Mutating a minibinder against a ladderlectin-like protein

This site on a ladderlectin-like protein from wrasses (Labridae) posed a mixed chemical problem. Aromatic and aliphatic side chains lay among serines and charged residues, so a binder had to cover greasy surface while accommodating polar groups that would otherwise be in water. All structures and outcomes here were computed, and none was measured in an assay.

Target sequence: MTFSMHEGDTAMFAAAEEKAPAQGRFFFCPGDWVRYKSSCFLYVNTNYSWDIAEDHCAYLGAALASAHDMFDYSFLQSLALEAGGSTAWVGGFYFERWRWVDHSRFVEFNWDSYNPLYDNKCMYLQSTVGWANGSCDTKRPYICMRRTDTC

Starting binder, 92 residues: DAEAVIAEFEAEVRRILEEYASGDDDAMDDDEFHHRLMRAAVRAALRLPPADRERIIDVVLVIFRRRGEDTSIVRRSFHNLVERALAEQRRQ

The predicted pose of the binder on its target:
């Protein structure tokens, strides 16, 4: 059963669109990149170590993706699943504390799998299980993220 | 009652759209807009049987499609969020 648009509902949605800032509210990501909130995301199905994956995201003008709430986490898992991937590197790494490579604030994180820290200092997602840490040398696909607000 | 839940959800969507339409990015930017819509959708869905949950996300997808968001991924994310919330409730 699909939502039925009534005359009043249509006017409400149209009014909202008219008042929204044009450049920030009606854009598409280029090529295969997927829009989520104000950013574009790409699942790269190439197996690289975490640091090489980060280098490739940087080459694309992006960074390994960060996540800051349960909605972000769910989006990234859904992106990987939609691409047919089972795992993906993201931008979390441990140096004295957990950090995001994009320098955004790292808040307390709900791991689905947490391995002993001494060698498992990079963060990845498992598209059906959830979030885990693993050896940064393991080769995995990855998710790049870049902001869509251009000059 | 399912119809009451859906009516409450639609009223919340109207409030979100009105605040967003005000154009005050300090009050609601695009990231907060997406967040509030999805949060409202998930909260409503948790109060509905599975058969009625598509009615909730279909409303949100009309909005997100007009913004250029990928509707298949949004729908998958919605279901993932609902399933995680249900699993959390069972642990309580």
């Amino acid at each position: 059963m699909t939502f039925s648009m009534h005359e009043g509902d249509t006017a409400m949605f149209a009014a909202a669109e008219e008042k929204a800032p044009a450049q920030g509210r009606f854009f598409f990501c280029p090529g295969d990149w997927v829009r989520y909130k104000s950013s574009c995301f790409l699942y790269v199905n190439t197996n690289y170590s975490w640091d090489i994956a980060e280098d490739h995201c940087a080459y694309l003008g992006a960074a390994l993706a960060s996540a800051h709430d349960m909605f972000d986490y769910s989006f990234l898992q859904s992106l990987a699943l939609e691409a047919g991937g089972s795992t993906a590197w993201v931008g979390g790494f441990y140096f004295e504390r957990w950090r995001w490579v994009d320098h955004s604030r790292f808040v307390e994180f709900n791991w689905d799998s947490y391995n002993p820290l001494y060698d498992n200092k990079c963060m990845y997602l498992q598209s059906t299980v959830g979030w885990a840490n693993g050896s940064c040398d393991t080769k995995r696909p990855y998710i790049c993220m870049r902001r869509t607000d251009t000059c | 009652d399912a119809e009451a839940v859906i009516a409450e959800f639609e009223a919340e969507v109207r409030r979100i759209l009105e605040e967003y339409a005000s154009g005050d990015d300090d009050a609601m930017d695009d990231d907060e807009f997406h967040h509030r819509l999805m949060r409202a959708a998930v909260r409503a869905a948790l109060r509905l049987p599975p058969a009625d949950r598509e009615r909730i996300i279909d409303v949100v997808l009309v909005i997100f499609r007009r913004r250029g968001e990928d509707t298949s991924i949004v729908r998958r994310s919605f279901h993932n969020l609902v399933e995680r919330a249900l699993a959390e409730q069972r642990r309580q």

In the starting model, binder helix 4 laid I73 and L81 on a largely hydrophobic face that included target M70, F71, F75 and L79. Helix 2 met target F71 and the stretch from R35 to S38, while helices 1 and 3 reached the target's N-terminal region. Each mutant was made from the running best, initially this design, and compared with it.

When the binder carried A21E, D25S and R76I, it was predicted to bind less strongly. R76, on helix 4, had lain against target S78, L81 and E82 and formed a salt bridge with E82; isoleucine reached only S78. In helix 1, E21 lost alanine's contact with target A16, and loop position 25 had no lasting contact either way. Either loss could have mattered.

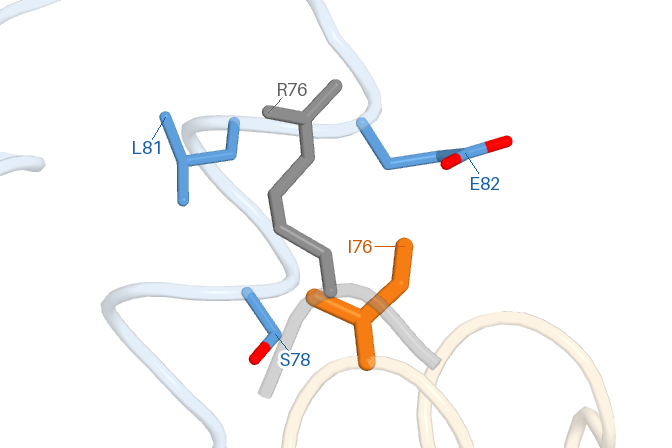
R76I beside target S78, L81 and E82, with the old side chain gray, the new one orange and target residues blue. The close-ups each come from a single predicted structure, whose polar contacts are dashed; the text counts only contacts that most of the models share.

Upon mutation to D30S and R76A, the complex was predicted to form less readily. D30, on helix 2, had made salt bridges with target R25 and R35, which serine only grazed. Alanine at 76 kept just a faint touch on target S78. The cost could not be divided between the two mutations.

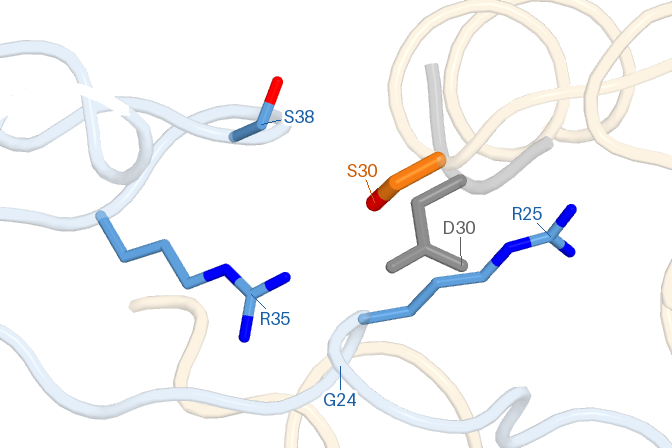
D30S with target G24, R25, R35 and S38.

Next, D30M, I73D and S77D were examined. Predicted binding was greatly diminished, and the binder could not be placed reliably. On helix 4, I73 had nestled among target V34, F75, S78, L79 and E82, and S77 had hydrogen-bonded to target S74 and S78. Burying carboxylates there was probably costly, although methionine also removed the charge at 30.

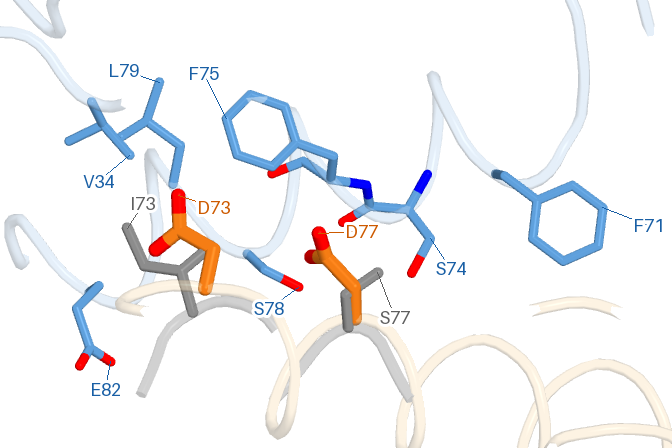
I73D and S77D, overlaid on the earlier pose, with target V34, F71, S74, F75, S78, L79 and E82.

R55I with I73R made modelled binding much weaker, again leaving no trustworthy pose. R55, on helix 3, had only brushed target M1 and F3. I73 was the likelier source of trouble, since its mostly hydrophobic surroundings would be expected to disfavor either charge, but it was not changed alone.

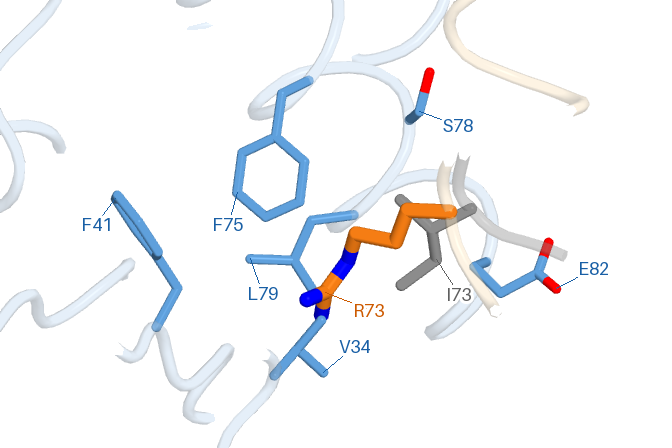
I73R, overlaid on the earlier pose, with target V34, F41, F75, S78, L79 and E82.

With R14W, D30A and R55I, the binder was expected to hold the target less strongly. Tryptophan on helix 1 kept arginine's contact with target M12 and added A16, while I55 made no lasting contact. Alanine at 30 gave up both salt bridges, a loss that may have outweighed any added packing.

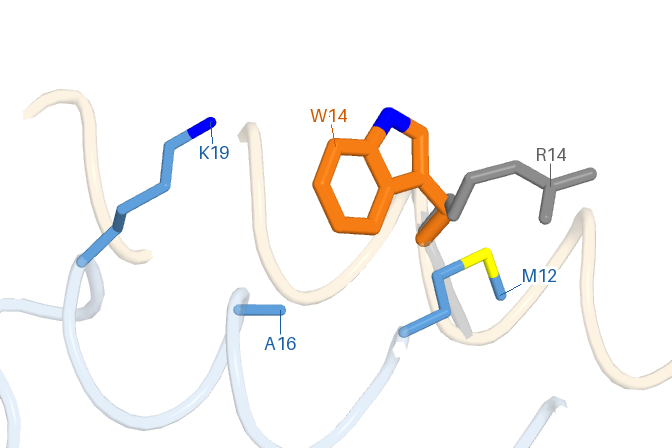
R14W with target M12, A16 and K19, the old binder overlaid on the new pose.

Upon introduction of M28W and V62W, the modelled complex formed less readily. Loop position 28 stayed uninvolved. On helix 3, V62 had scarcely reached target M5, whereas tryptophan rested on M5 and F13, and nearby binder R66 stopped packing against target E17. These contacts did not clearly explain the decline.

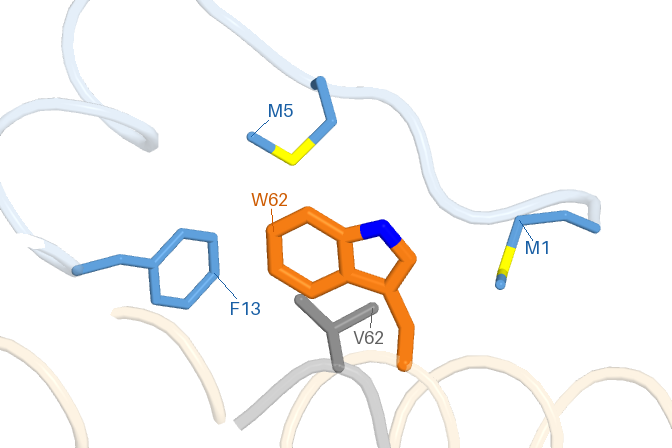
V62W with target M1, M5 and F13.

D30Q and R55S were examined together. Computed binding was sharply diminished, with no dependable pose. Glutamine lacked the charge that had paired D30 with target R25 and R35, and serine replaced a marginal contact. Other mutants with a neutral residue at 30 had suffered less, so the size of this drop remained unexplained.

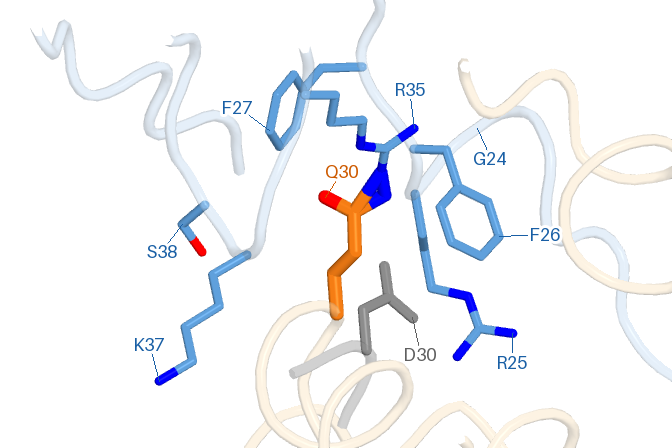
D30Q with nearby target residues, including R25, R35, K37 and S38.

V62W, S77Q and L81T made predicted binding weaker. W62 again covered target M5 and F13. Glutamine at 77 traded serine's hydrogen bonds to target S74 for one to the F71 backbone, while threonine at 81 stayed against target M70 and F71 and bonded to S74. Despite new contacts with target A16 and K19, helix 2 loosened: binder D30 lost target R35, and binder H34 lost target Y36 and K37. The combination may have disturbed how the helices sat.

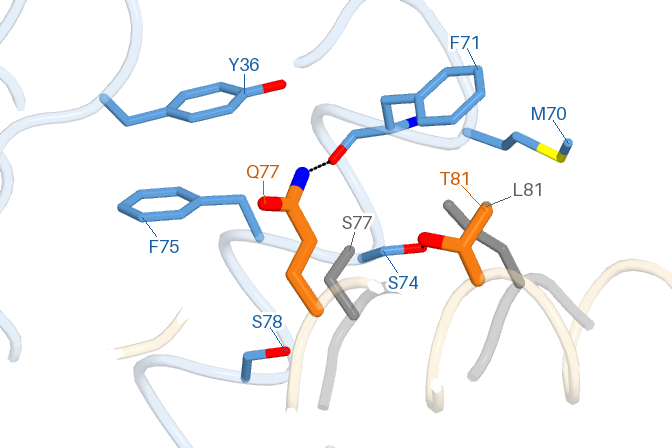
S77Q and L81T with target Y36, M70, F71, S74, F75 and S78.

When N80I alone was introduced, the binder was predicted to bind more strongly. Asparagine, on helix 4, had hydrogen-bonded to target S74; isoleucine instead lay against target S74 and Q77. Binder S77 also exchanged a backbone hydrogen bond to S74 for packing. Polar residues have carbon surface too, and covering it was plausibly worth more than a hydrogen bond that competed with water. This mutant became the running best.

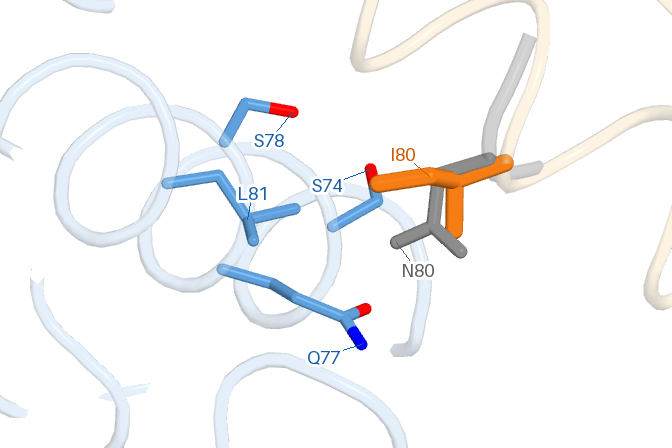
N80I with target S74, Q77, S78 and L81.

Upon addition of A27E, D30E and H35N, the complex was predicted to form more readily. In the running best, D30 had sat against target R25, bonded to its backbone, and the longer glutamate now made a salt bridge with target R35. Also on helix 2, N35 kept histidine's contact with target F71 and added hydrogen bonds to K37 and D69. Loop residue E27 found no partner. The new polar pairings probably outweighed some lost contact with target S78, though neither was isolated. All three mutations were carried forward.

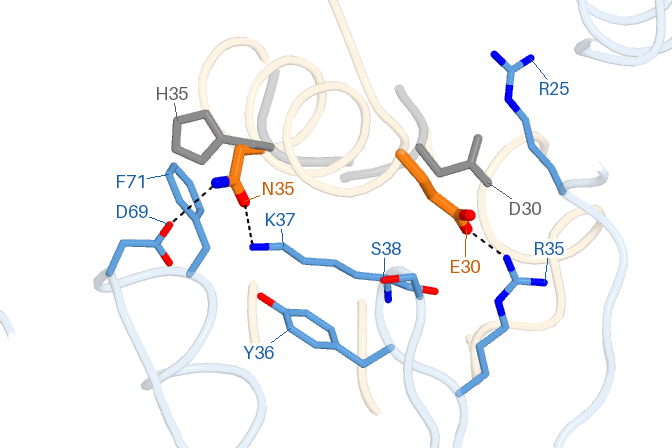
D30E and H35N with target R25, R35, Y36, K37, S38, D69 and F71.

E30G and R76L were then examined. Predicted binding was essentially unaffected, and the running best stood. The salt bridges to target R35 and E82 both disappeared, but leucine preserved the packing against target S78 and L81, and binder S77 regained its backbone bond to S74. Neither bridge therefore seemed indispensable in this background. At 76, reaching target L81, which isoleucine and alanine had not done, may have mattered more than positive charge.

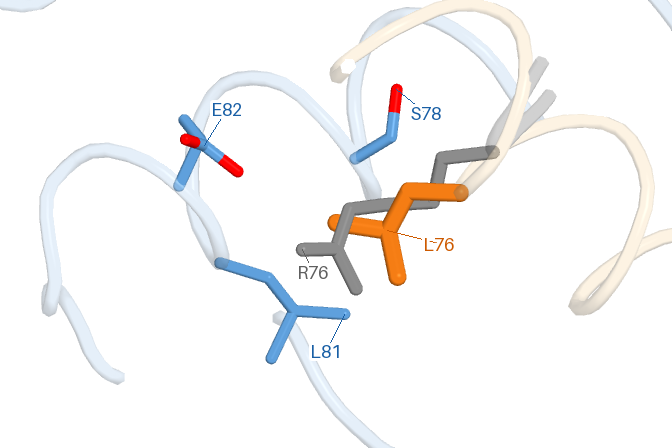
R76L with target S78, L81 and E82.

L17I made no appreciable difference to modelled binding and was not kept. This helix 1 side chain shifted from target F13 and A16 to M12 and F13, apparently exchanging one hydrophobic contact for a comparable one.

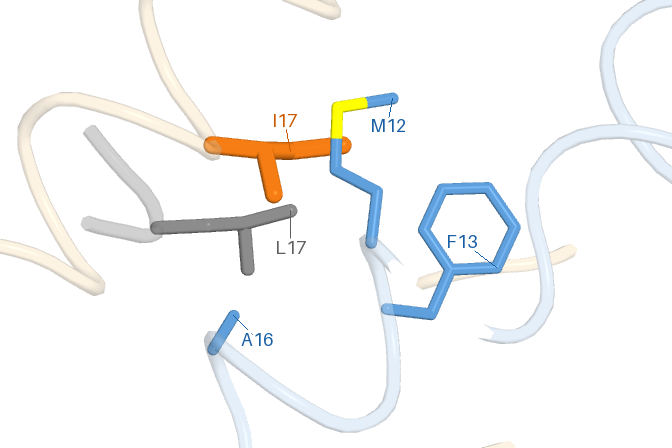
L17I with target M12, F13 and A16.

Given I6Q, R76E and L81K, the binder was expected to bind far less strongly, and its placement became uncertain. I6, on helix 1, had been outside the interface. In the earlier pose, glutamate at 76 would face the like charge of target E82, and lysine at 81 would bring a charge against target M70 and F71. Either could have contributed.

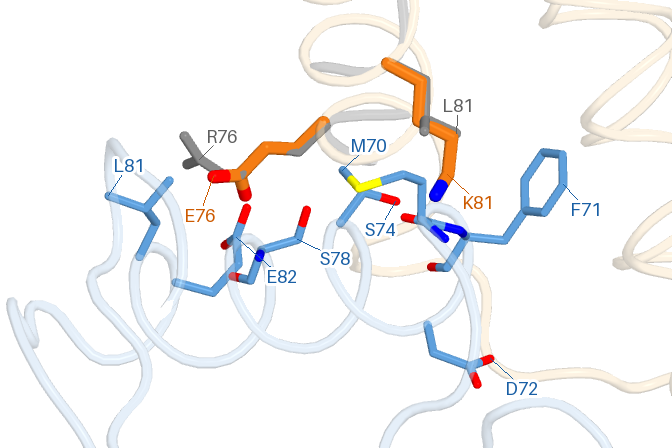
L81K and R76E, overlaid on the earlier pose, with target M70, F71, D72, S74, S78, L81 and E82.

Upon mutation to D25G and R84I, the computed complex formed much less readily. In the running best, R84 on helix 4 had touched target M70 and hydrogen-bonded to N110; isoleucine met only target Q77. G25 just skimmed target K19. Losing arginine's long polar reach was a plausible cause, although glycine might also have loosened the loop.

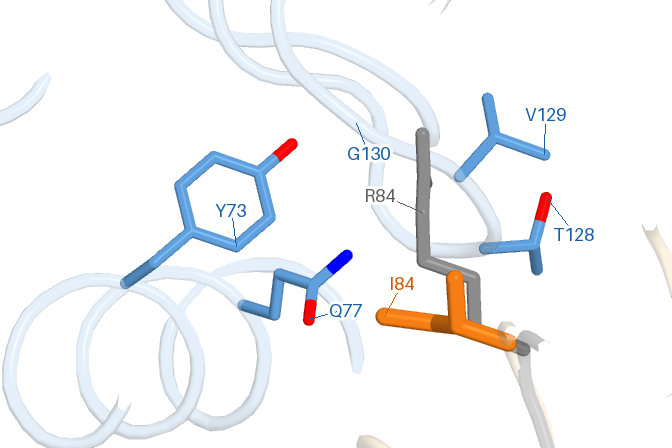
R84I with target Y73, Q77, T128, V129 and G130, the old binder overlaid on the new pose.

E54D and R66E, both on helix 3, were examined. Predicted binding was enhanced, and both were kept. R66 had lain against target E17, but neither new residue held a contact. Elsewhere, binder D31 and S77 gained hydrogen bonds involving backbone atoms, while binder R84 left target M70 and N110. The contacts at the mutated positions did not explain the gain, which may have been indirect.

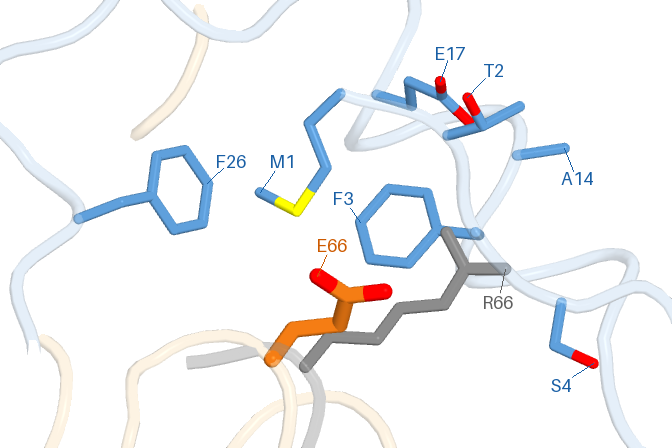
R66E with nearby target residues, including F3, A14, E17 and F26.

The best design overall carried A27E, D30E, H35N, E54D, R66E and N80I. It was predicted to bind far better than the starting binder, with a confidently modelled interface.

Final sequence: DAEAVIAEFEAEVRRILEEYASGDDDEMDEDEFHNRLMRAAVRAALRLPPADRDRIIDVVLVIFRERGEDTSIVRRSFHILVERALAEQRRQ

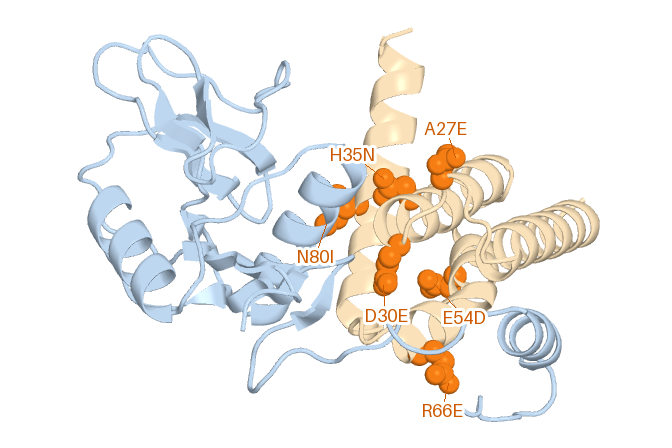
The whole final complex, with the target pale blue, the binder pale orange and side chains that differ from the start as orange spheres.

The predictions favored an interface carried by binder helices 4 and 2. On helix 4, they favored hydrophobic side chains at 73, against target V34, F75 and L79, and at 81, against target M70 and F71. Isoleucine at 80 was the only improvement traced to a single mutation. Around these, the preferred residues were a small hydrogen-bonding serine at 77, a side chain at 76 able to reach target S78 and L81, and arginine at 84, which finally paired with target Q77 and D112.

On helix 2, the favored design covered target F71 with N35, M38 and R39, and offered polar partners to the neighboring surface: E30 for target R35, D31 for target S38, and N35 for target K37 and D69. The acid at 30 appeared useful but not essential. Judging from mutants with several changes, the predictions argued against charge at binder 73, 77 or 81, an acid facing target E82, and a short hydrophobic residue at 84. Mutants that added tryptophan against the target's N-terminal region gained contacts there but were predicted to bind less well.